# Editing an antibody against a bacterial glutaredoxin family protein

The target is a bacterial protein of the glutaredoxin family, possibly a single domain of it. The binder, an antibody Fv, sits on a site made of helices, strands and loops, where hydrophobic side chains lie among acidic ones.

Target sequence: MNLTLLGRQACHLCDKAADALAALRDEFHLVVTSVDIDGHDDLVRDFGVRIPVVLGPDGEVLAEGIVTEAKLAMEFGRLCE

Starting heavy and light variable domains: VH: QVQLVQSGAEVKKPGSSVKVSCKASGGLFSIYNYSWVRQAPGQGLEWMGWIMPLTGITNYAQKFQGRVIITADESSNTAYMELNSLKSEDTAVYYCAKREVERRYDDSGIYWEVKEIWGQGTMVTVSS VL: DIVLTQTPLSLPVSLGDQASISCRSSQSPLDSNGNSFLHWYLQKPGQSPKLLIYKVSNRLSGVPDRFSGSGSGTDFTLKISRVEAEDLGVYFCSQTTLDGIRTFGAGTKLELK

Co-folded model of the target and the binder:
Amino acid sequence: MNLTLLGRQACHLCDKAADALAALRDEFHLVVTSVDIDGHDDLVRDFGVRIPVVLGPDGEVLAEGIVTEAKLAMEFGRLCE
Amino acid sequence: QVQLVQSGAEVKKPGSSVKVSCKASGGLFSIYNYSWVRQAPGQGLEWMGWIMPLTGITNYAQKFQGRVIITADESSNTAYMELNSLKSEDTAVYYCAKREVERRYDDSGIYWEVKEIWGQGTMVTVSS
Amino acid sequence: DIVLTQTPLSLPVSLGDQASISCRSSQSPLDSNGNSFLHWYLQKPGQSPKLLIYKVSNRLSGVPDRFSGSGSGTDFTLKISRVEAEDLGVYFCSQTTLDGIRTFGAGTKLELK
């Protein structure tokens, strides 16, 4: 399952989201690409106050802001069902 | 509003290559998947592959693996599909399509809004 | 890879009839995740395809409520309660896997008797 994590450096919530994704990686066969939004002016405009943002395979936002392992596992379970 | 405008019709010889462009205007370019779908005259739809411009990640239909290259250029908001080693059976209209999926929040909770935008199509004719 | 089998391939109707189009996915019932990404399209003559139904039963904005999608497992149905002239064309089901592979059914031509 291909996912994208939108975040930035020096972002505590982004680090927690990355840790939560790493914990679920093997169970859900995740392939996570991390993107620093500061290289993309349009992403800063649209997501700058929303990060971290987890995007699904179709670019859909699966989780944002406070991203926990439990919330991600629920969302991934729905996609895998 | 989001629009997808494709490059013009092409006539190609067998064994050559074609590269079709798909320029997006409006909305976010980089976080959404851009699919390429073709339709031979009088036939159904055939998905070729997609790209997520932000990451450069692609997936190709097995039938086209090794012949298709899908790319994107964030600076011009343009996706490309290149099909190599053309044969007469590659004669078709080639479409690009973008699906925008957005999470919305209201009093009832979280829900998903979906819209999908298709380019106008590009006729590629492969003949000797 | 997933194969989508649509039946019928041609569906002659009179205006005002109910129409029903079936789509069967080659995934087993134990792999129910595939059905959550089952979609329906309409292609009118000379036009690009248009997405009607997202994830089995969710109508997109502007799609009349006479269209309904249903199904689970490997079997899915699109119903039109009262066919209008603007509904004529070719209907495709489509499925996306979790790794992003998409496929289309062969299409069902909805046409006047």

Numbering runs sequentially along each chain, without an antibody numbering scheme. All structures and outcomes here come from comparing computed models, and nothing is measured. Each mutant is made from, and compared with, the working design, meaning the best so far.

## Tyrosine in place of light Asn35

What does tyrosine do in place of light Asn35, a CDR-L1 residue that only grazes the target's Glu81?

Predicted binding is improved, and the edit is kept. Tyr35 rests against the target's Cys80, as light Phe37 now does, and light Lys55 gains a hydrogen bond to the backbone of target Leu79. The larger ring probably supplies contact surface that asparagine lacks.

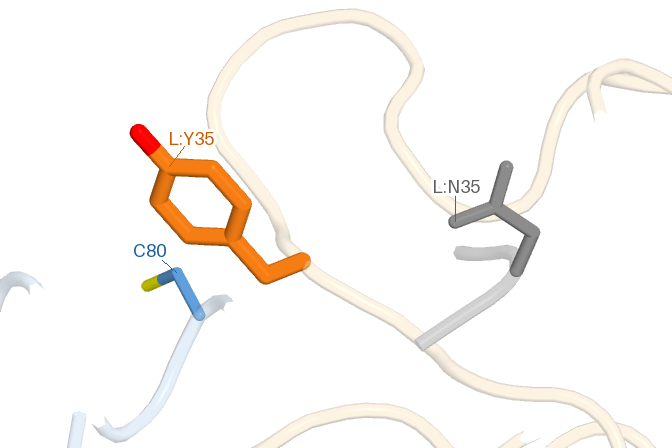
Tyrosine in place of light Asn35 near target Cys80, with the old binder overlaid on the new pose; close-ups show old side chains gray, new ones orange and target residues blue. Dashes in these pictures mark polar contacts in a single prediction; the text counts only contacts that most of the models share.

## Tyrosine in place of heavy Leu54, isoleucine in place of light Phe37

Heavy Leu54 in CDR-H2 lies against the target's Val35, His40 and Leu43, while light Phe37 touches its Cys80. How do tyrosine and isoleucine, respectively, fare there?

The mutant is a far poorer predicted binder, with no reliable pose. Either edit could disturb hydrophobic packing, and this pair cannot separate their effects.

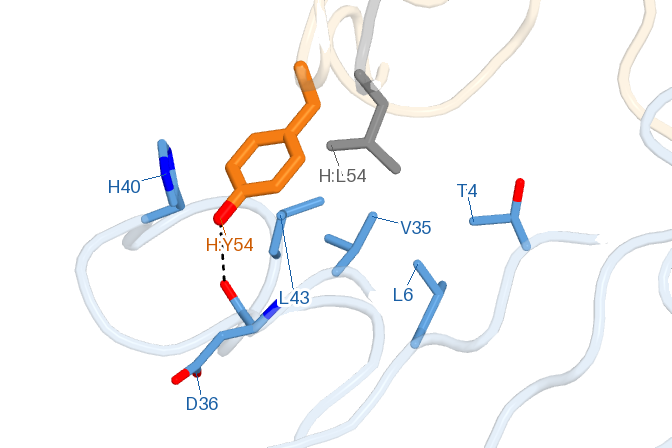
Tyrosine in place of heavy Leu54, with target Val35, His40 and Leu43.

## Tyrosine in place of heavy Ile110

Heavy Ile110, in CDR-H3, just brushes the target's Arg78. What happens with tyrosine in its place?

This gives a better predicted binder and becomes the working design. Tyr110 both lies against Arg78 and hydrogen-bonds to it. A flat ring tipped with a hydroxyl probably suits arginine better than a purely aliphatic side chain does.

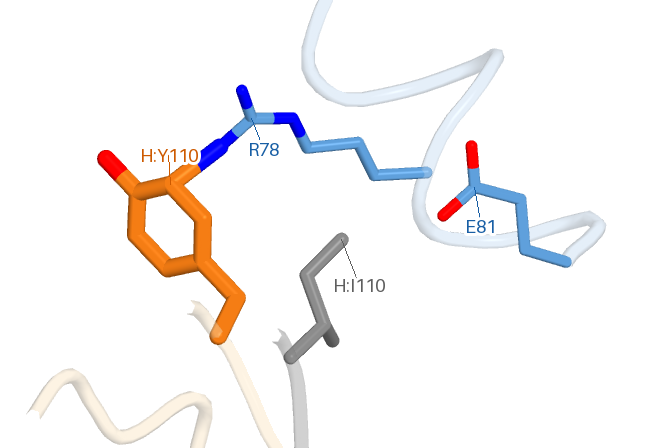
Tyrosine in place of heavy Ile110, with target Arg78 and Glu81.

## Proline in place of light Leu30

Light Leu30 in CDR-L1 makes no lasting contact with the target. What follows from putting proline there?

Predicted binding is sharply reduced. Proline makes no lasting contact either, and heavy Arg99 loses its packing against target Asp58. The contacts explain little, but proline's constrained backbone may reshape the loop that carries light Tyr35 and Phe37.

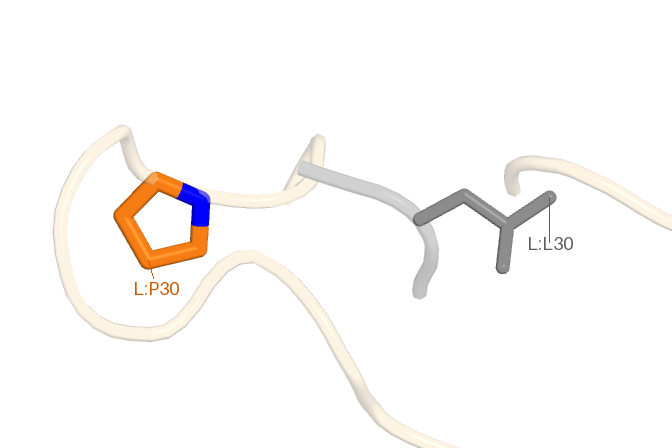
Proline in place of light Leu30, with the old binder overlaid on the new pose and no target residue near enough to draw.

## Tyrosine in place of heavy Leu28, phenylalanine in place of heavy Ile31

In CDR-H1, heavy Leu28 touches the target's Asp42, Asp46 and Phe47, and heavy Ile31 its Phe47 and Leu55. What if they become tyrosine and phenylalanine?

The result is a much poorer predicted binder. Tyr28 loses Asp42, Phe31 adds target Val61, and the pose shifts. Heavy Arg99 gains a salt bridge to target Asp58, but heavy Tyr32 leaves target Gly59. Together the rings may be too bulky for the original fit.

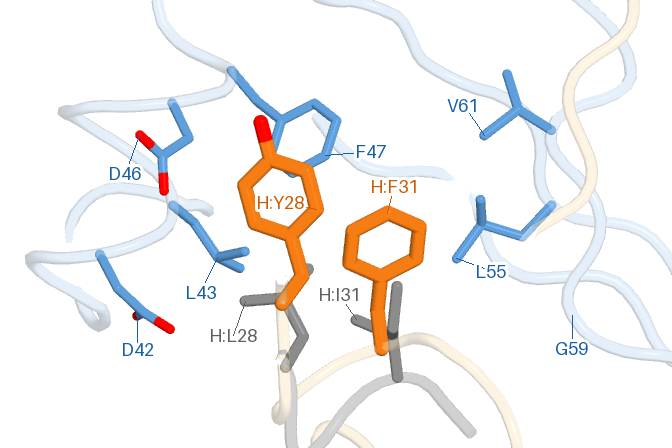
Tyrosine in place of heavy Leu28 and phenylalanine in place of heavy Ile31, with target Asp46, Phe47, Leu55 and Val61.

## Glutamate in place of heavy Ser30, lysine in place of heavy Val101

Heavy Ser30 skims the target's Asp42 and Leu43. Heavy Val101, in CDR-H3, touches its Asp58 and forms backbone hydrogen bonds with Asp58 and Glu60. What do glutamate at 30 and lysine at 101 bring?

Predicted binding is greatly improved, and both edits carry forward. Lys101 keeps the backbone bond to Asp58 and forms salt bridges with both acids. Glu30 settles against Leu43, though close to the like charge of Asp42. Heavy Arg103 gains hydrogen bonds to the backbone of target Val61 and Leu62. Charge pairing by lysine is a plausible reason, but neither edit is tested alone.

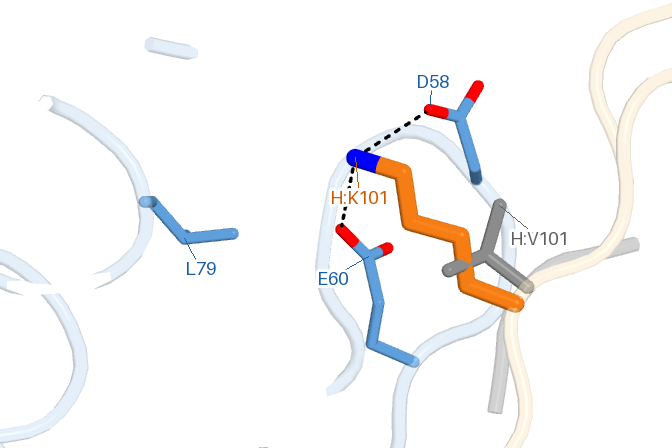
Lysine in place of heavy Val101, with target Asp58, Glu60 and Leu79.

## Glutamate in place of light Asn33, arginine in place of light Lys55

Light Asn33 hardly reaches the target's His29, and light Lys55 in CDR-L2 hydrogen-bonds to the backbone of its Leu79. What comes of glutamate at 33 with arginine at 55?

Predicted binding is heavily reduced, and the model cannot place the antibody with confidence. The added negative charge or arginine's different geometry could be responsible, but no contacts are available to tell.

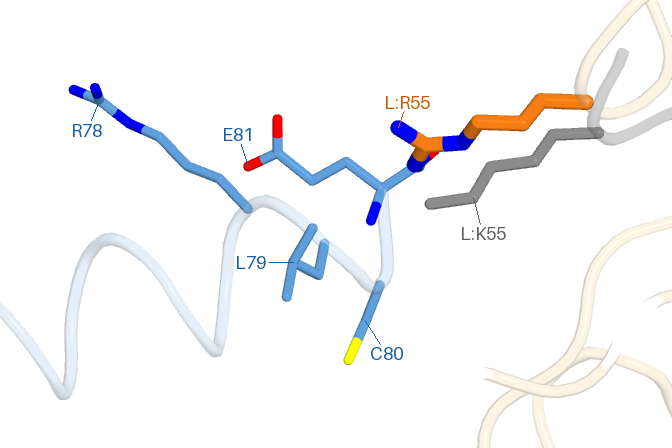
Arginine in place of light Lys55, with target Arg78, Leu79, Cys80 and Glu81.

## Lysine in place of heavy Arg99

Heavy Arg99 in CDR-H3 leans on the target's Asp58. How does lysine, with the same charge, compare?

It makes a far poorer predicted binder. Lys99 still touches Asp58, but heavy Arg103 loses its bonds to the backbone of target Val61 and Leu62, and heavy Tyr110 loses one to target Glu75. Arginine's broad guanidinium group may help hold CDR-H3 in shape.

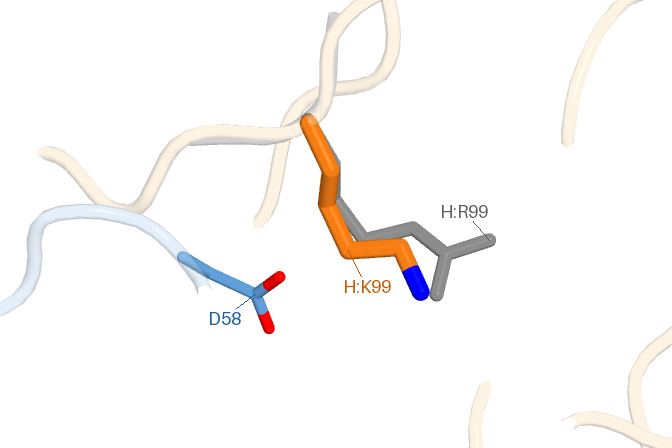
Lysine in place of heavy Arg99, with target Asp58.

## Histidine in place of heavy Tyr32, tyrosine in place of heavy Leu54

Heavy Tyr32 covers the target's Asp58 and Gly59, and heavy Leu54 meets its Val35, His40 and Leu43. What is the effect of histidine at 32 with tyrosine at 54?

Predicted binding is much reduced, and no dependable pose emerges. Tyr54 has now appeared in two poorer mutants, which casts suspicion on it without clearing histidine.

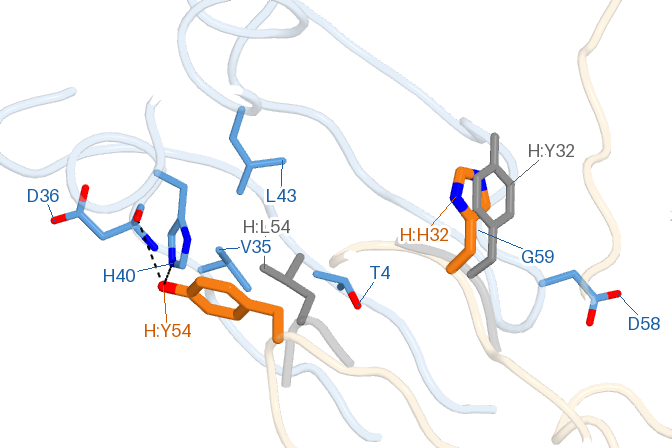
Histidine in place of heavy Tyr32 and tyrosine in place of heavy Leu54, with target Val35, His40, Leu43, Asp58 and Gly59.

## Glutamate in place of heavy Leu28

What about glutamate in place of heavy Leu28, which rests on the target's Asp42, Asp46 and Phe47?

The mutant is a far poorer predicted binder whose placement is uncertain. A carboxylate here would probably be repelled by the two aspartates and give Phe47 less hydrophobic contact.

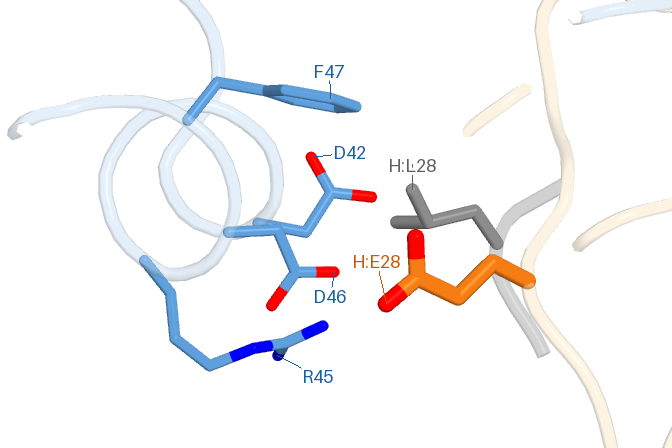
Glutamate in place of heavy Leu28, overlaid on the earlier pose, with target Asp42, Arg45, Asp46 and Phe47.

## Tyrosine in place of heavy Lys101, glycine in place of light Asn33

Heavy Lys101 pairs with the target's Asp58 and Glu60, while light Asn33 grazes its His29. How does the design respond to tyrosine at 101 and glycine at 33?

Predicted binding is steeply reduced, leaving no trustworthy pose. Tyrosine cannot make lysine's salt bridges, a likely cost, though glycine may also loosen CDR-L1.

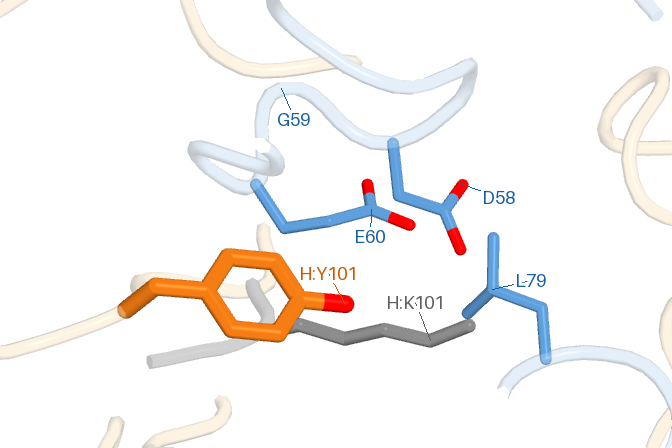
Tyrosine in place of heavy Lys101, with target Asp58, Gly59, Glu60 and Leu79.

## Proline in place of light Asp99

Light Asp99 in CDR-L3 hydrogen-bonds to the backbone of the target's Met1. What does proline do in its place?

It yields a much poorer predicted binder. Pro99 only brushes target Asn2, although light Phe37 and Lys55 pick up contacts with target Leu79 and Arg78, respectively. The lost hydrogen bond, a stiffer loop or both may be the cause.

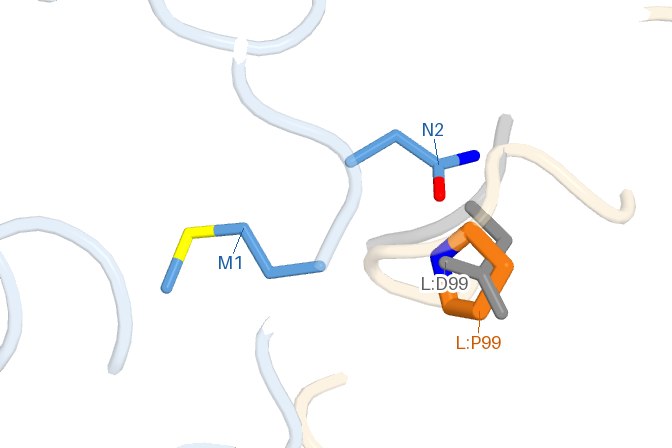
Proline in place of light Asp99, with target Met1 and Asn2.

## Threonine in place of light Ser32

Light Ser32 in CDR-L1 has no persistent target contact. What happens with threonine there?

Predicted binding is essentially unchanged, and the working design keeps serine. Threonine makes no persistent contact either, so its extra methyl group probably has little to help or hinder.

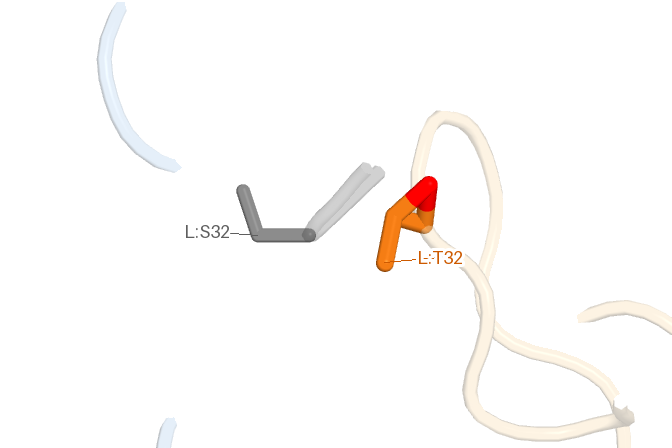
Threonine in place of light Ser32, with the old binder overlaid on the new pose and no target residue in drawing range.

## Asparagine in place of heavy Leu54

How does asparagine fare in place of heavy Leu54, against the target's Val35, His40 and Leu43?

Predicted binding is greatly reduced, and the model finds no convincing pose. Asparagine is close to leucine in size but polar, suggesting that this patch needs a hydrophobic partner.

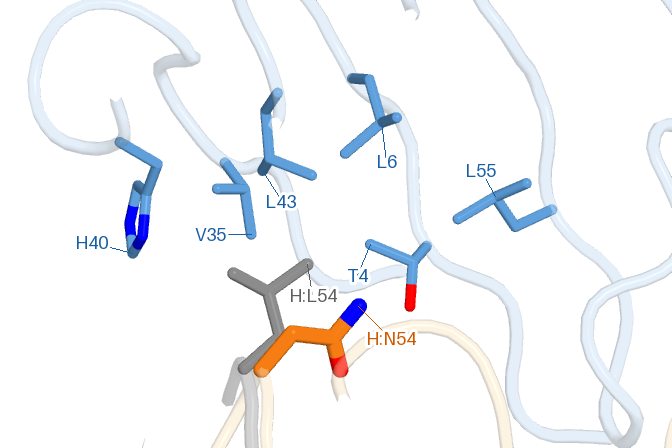
Asparagine in place of heavy Leu54, overlaid on the earlier pose, with target Val35, His40 and Leu43.

## Leucine in place of heavy Tyr32

What changes with leucine in place of heavy Tyr32, whose ring lies on the target's Asp58 and Gly59?

This is a far poorer predicted binder. Leu32 scarcely reaches either residue. Heavy Asn33 regains a bond to the backbone of target Pro57, but heavy Lys101 and Arg103 lose their bonds to the target's backbone. The flat ring probably steadies this target loop for CDR-H3.

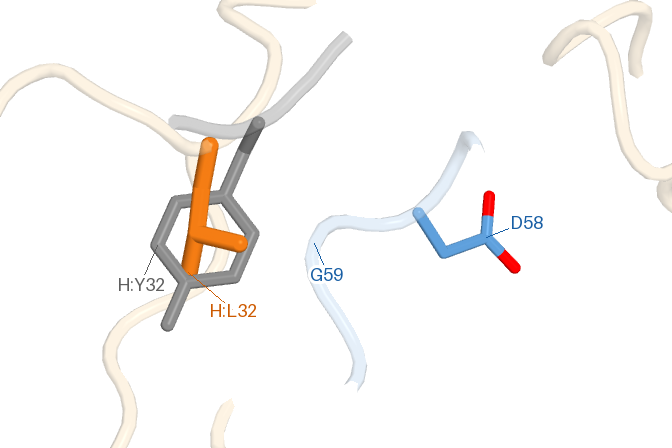
Leucine in place of heavy Tyr32, with target Asp58 and Gly59.

## Tyrosine in place of heavy Leu54

What does tyrosine do on its own in place of heavy Leu54, beside the target's Val35, His40 and Leu43?

Predicted binding is sharply reduced, with no reliable pose. This edit alone could therefore account for both earlier pairs containing it, leaving their other edits unjudged. Taken with asparagine, it suggests a patch that needs both leucine's modest size and its hydrophobicity.

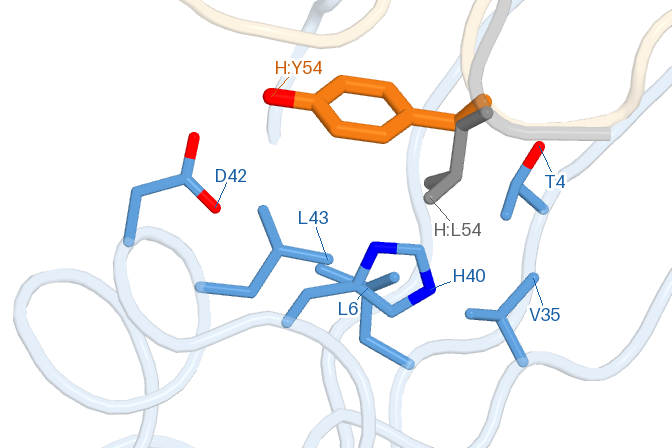
Tyrosine in place of heavy Leu54, overlaid on the earlier pose, with target Val35, His40 and Leu43.

## What does this target want from a binder?

The best design carries light Tyr35 and heavy Glu30, Lys101 and Tyr110. It is a far better predicted binder than the start, with a confidently modelled interface.

Its sequence: VH: QVQLVQSGAEVKKPGSSVKVSCKASGGLFEIYNYSWVRQAPGQGLEWMGWIMPLTGITNYAQKFQGRVIITADESSNTAYMELNSLKSEDTAVYYCAKREKERRYDDSGYYWEVKEIWGQGTMVTVSS VL: DIVLTQTPLSLPVSLGDQASISCRSSQSPLDSNGYSFLHWYLQKPGQSPKLLIYKVSNRLSGVPDRFSGSGSGTDFTLKISRVEAEDLGVYFCSQTTLDGIRTFGAGTKLELK

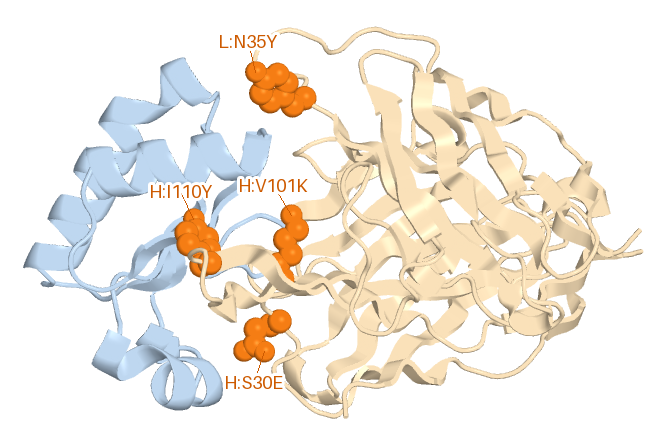
The whole final complex, with the target pale blue, the binder pale orange and side chains that differ from the start as orange spheres.

The predictions favor aliphatic side chains on the target's hydrophobic patches: heavy Leu54 against Val35 and Leu43, and heavy Leu28 and Ile31 around Phe47. At the target's acidic loop from Asp58 to Glu60, they favor a ring at heavy 32, arginine at heavy 99 and lysine at heavy 101, the last introduced together with heavy Glu30. Near the target's C-terminus, they favor tyrosines at heavy 110 and light 35, reaching Arg78 and Cys80.

They disfavor tyrosine or asparagine at heavy 54, an acid at heavy 28, paired rings at heavy 28 and 31, and proline at light 30 or 99. Keeping a charge, or editing a residue that makes no target contact, does not guarantee that predicted binding holds.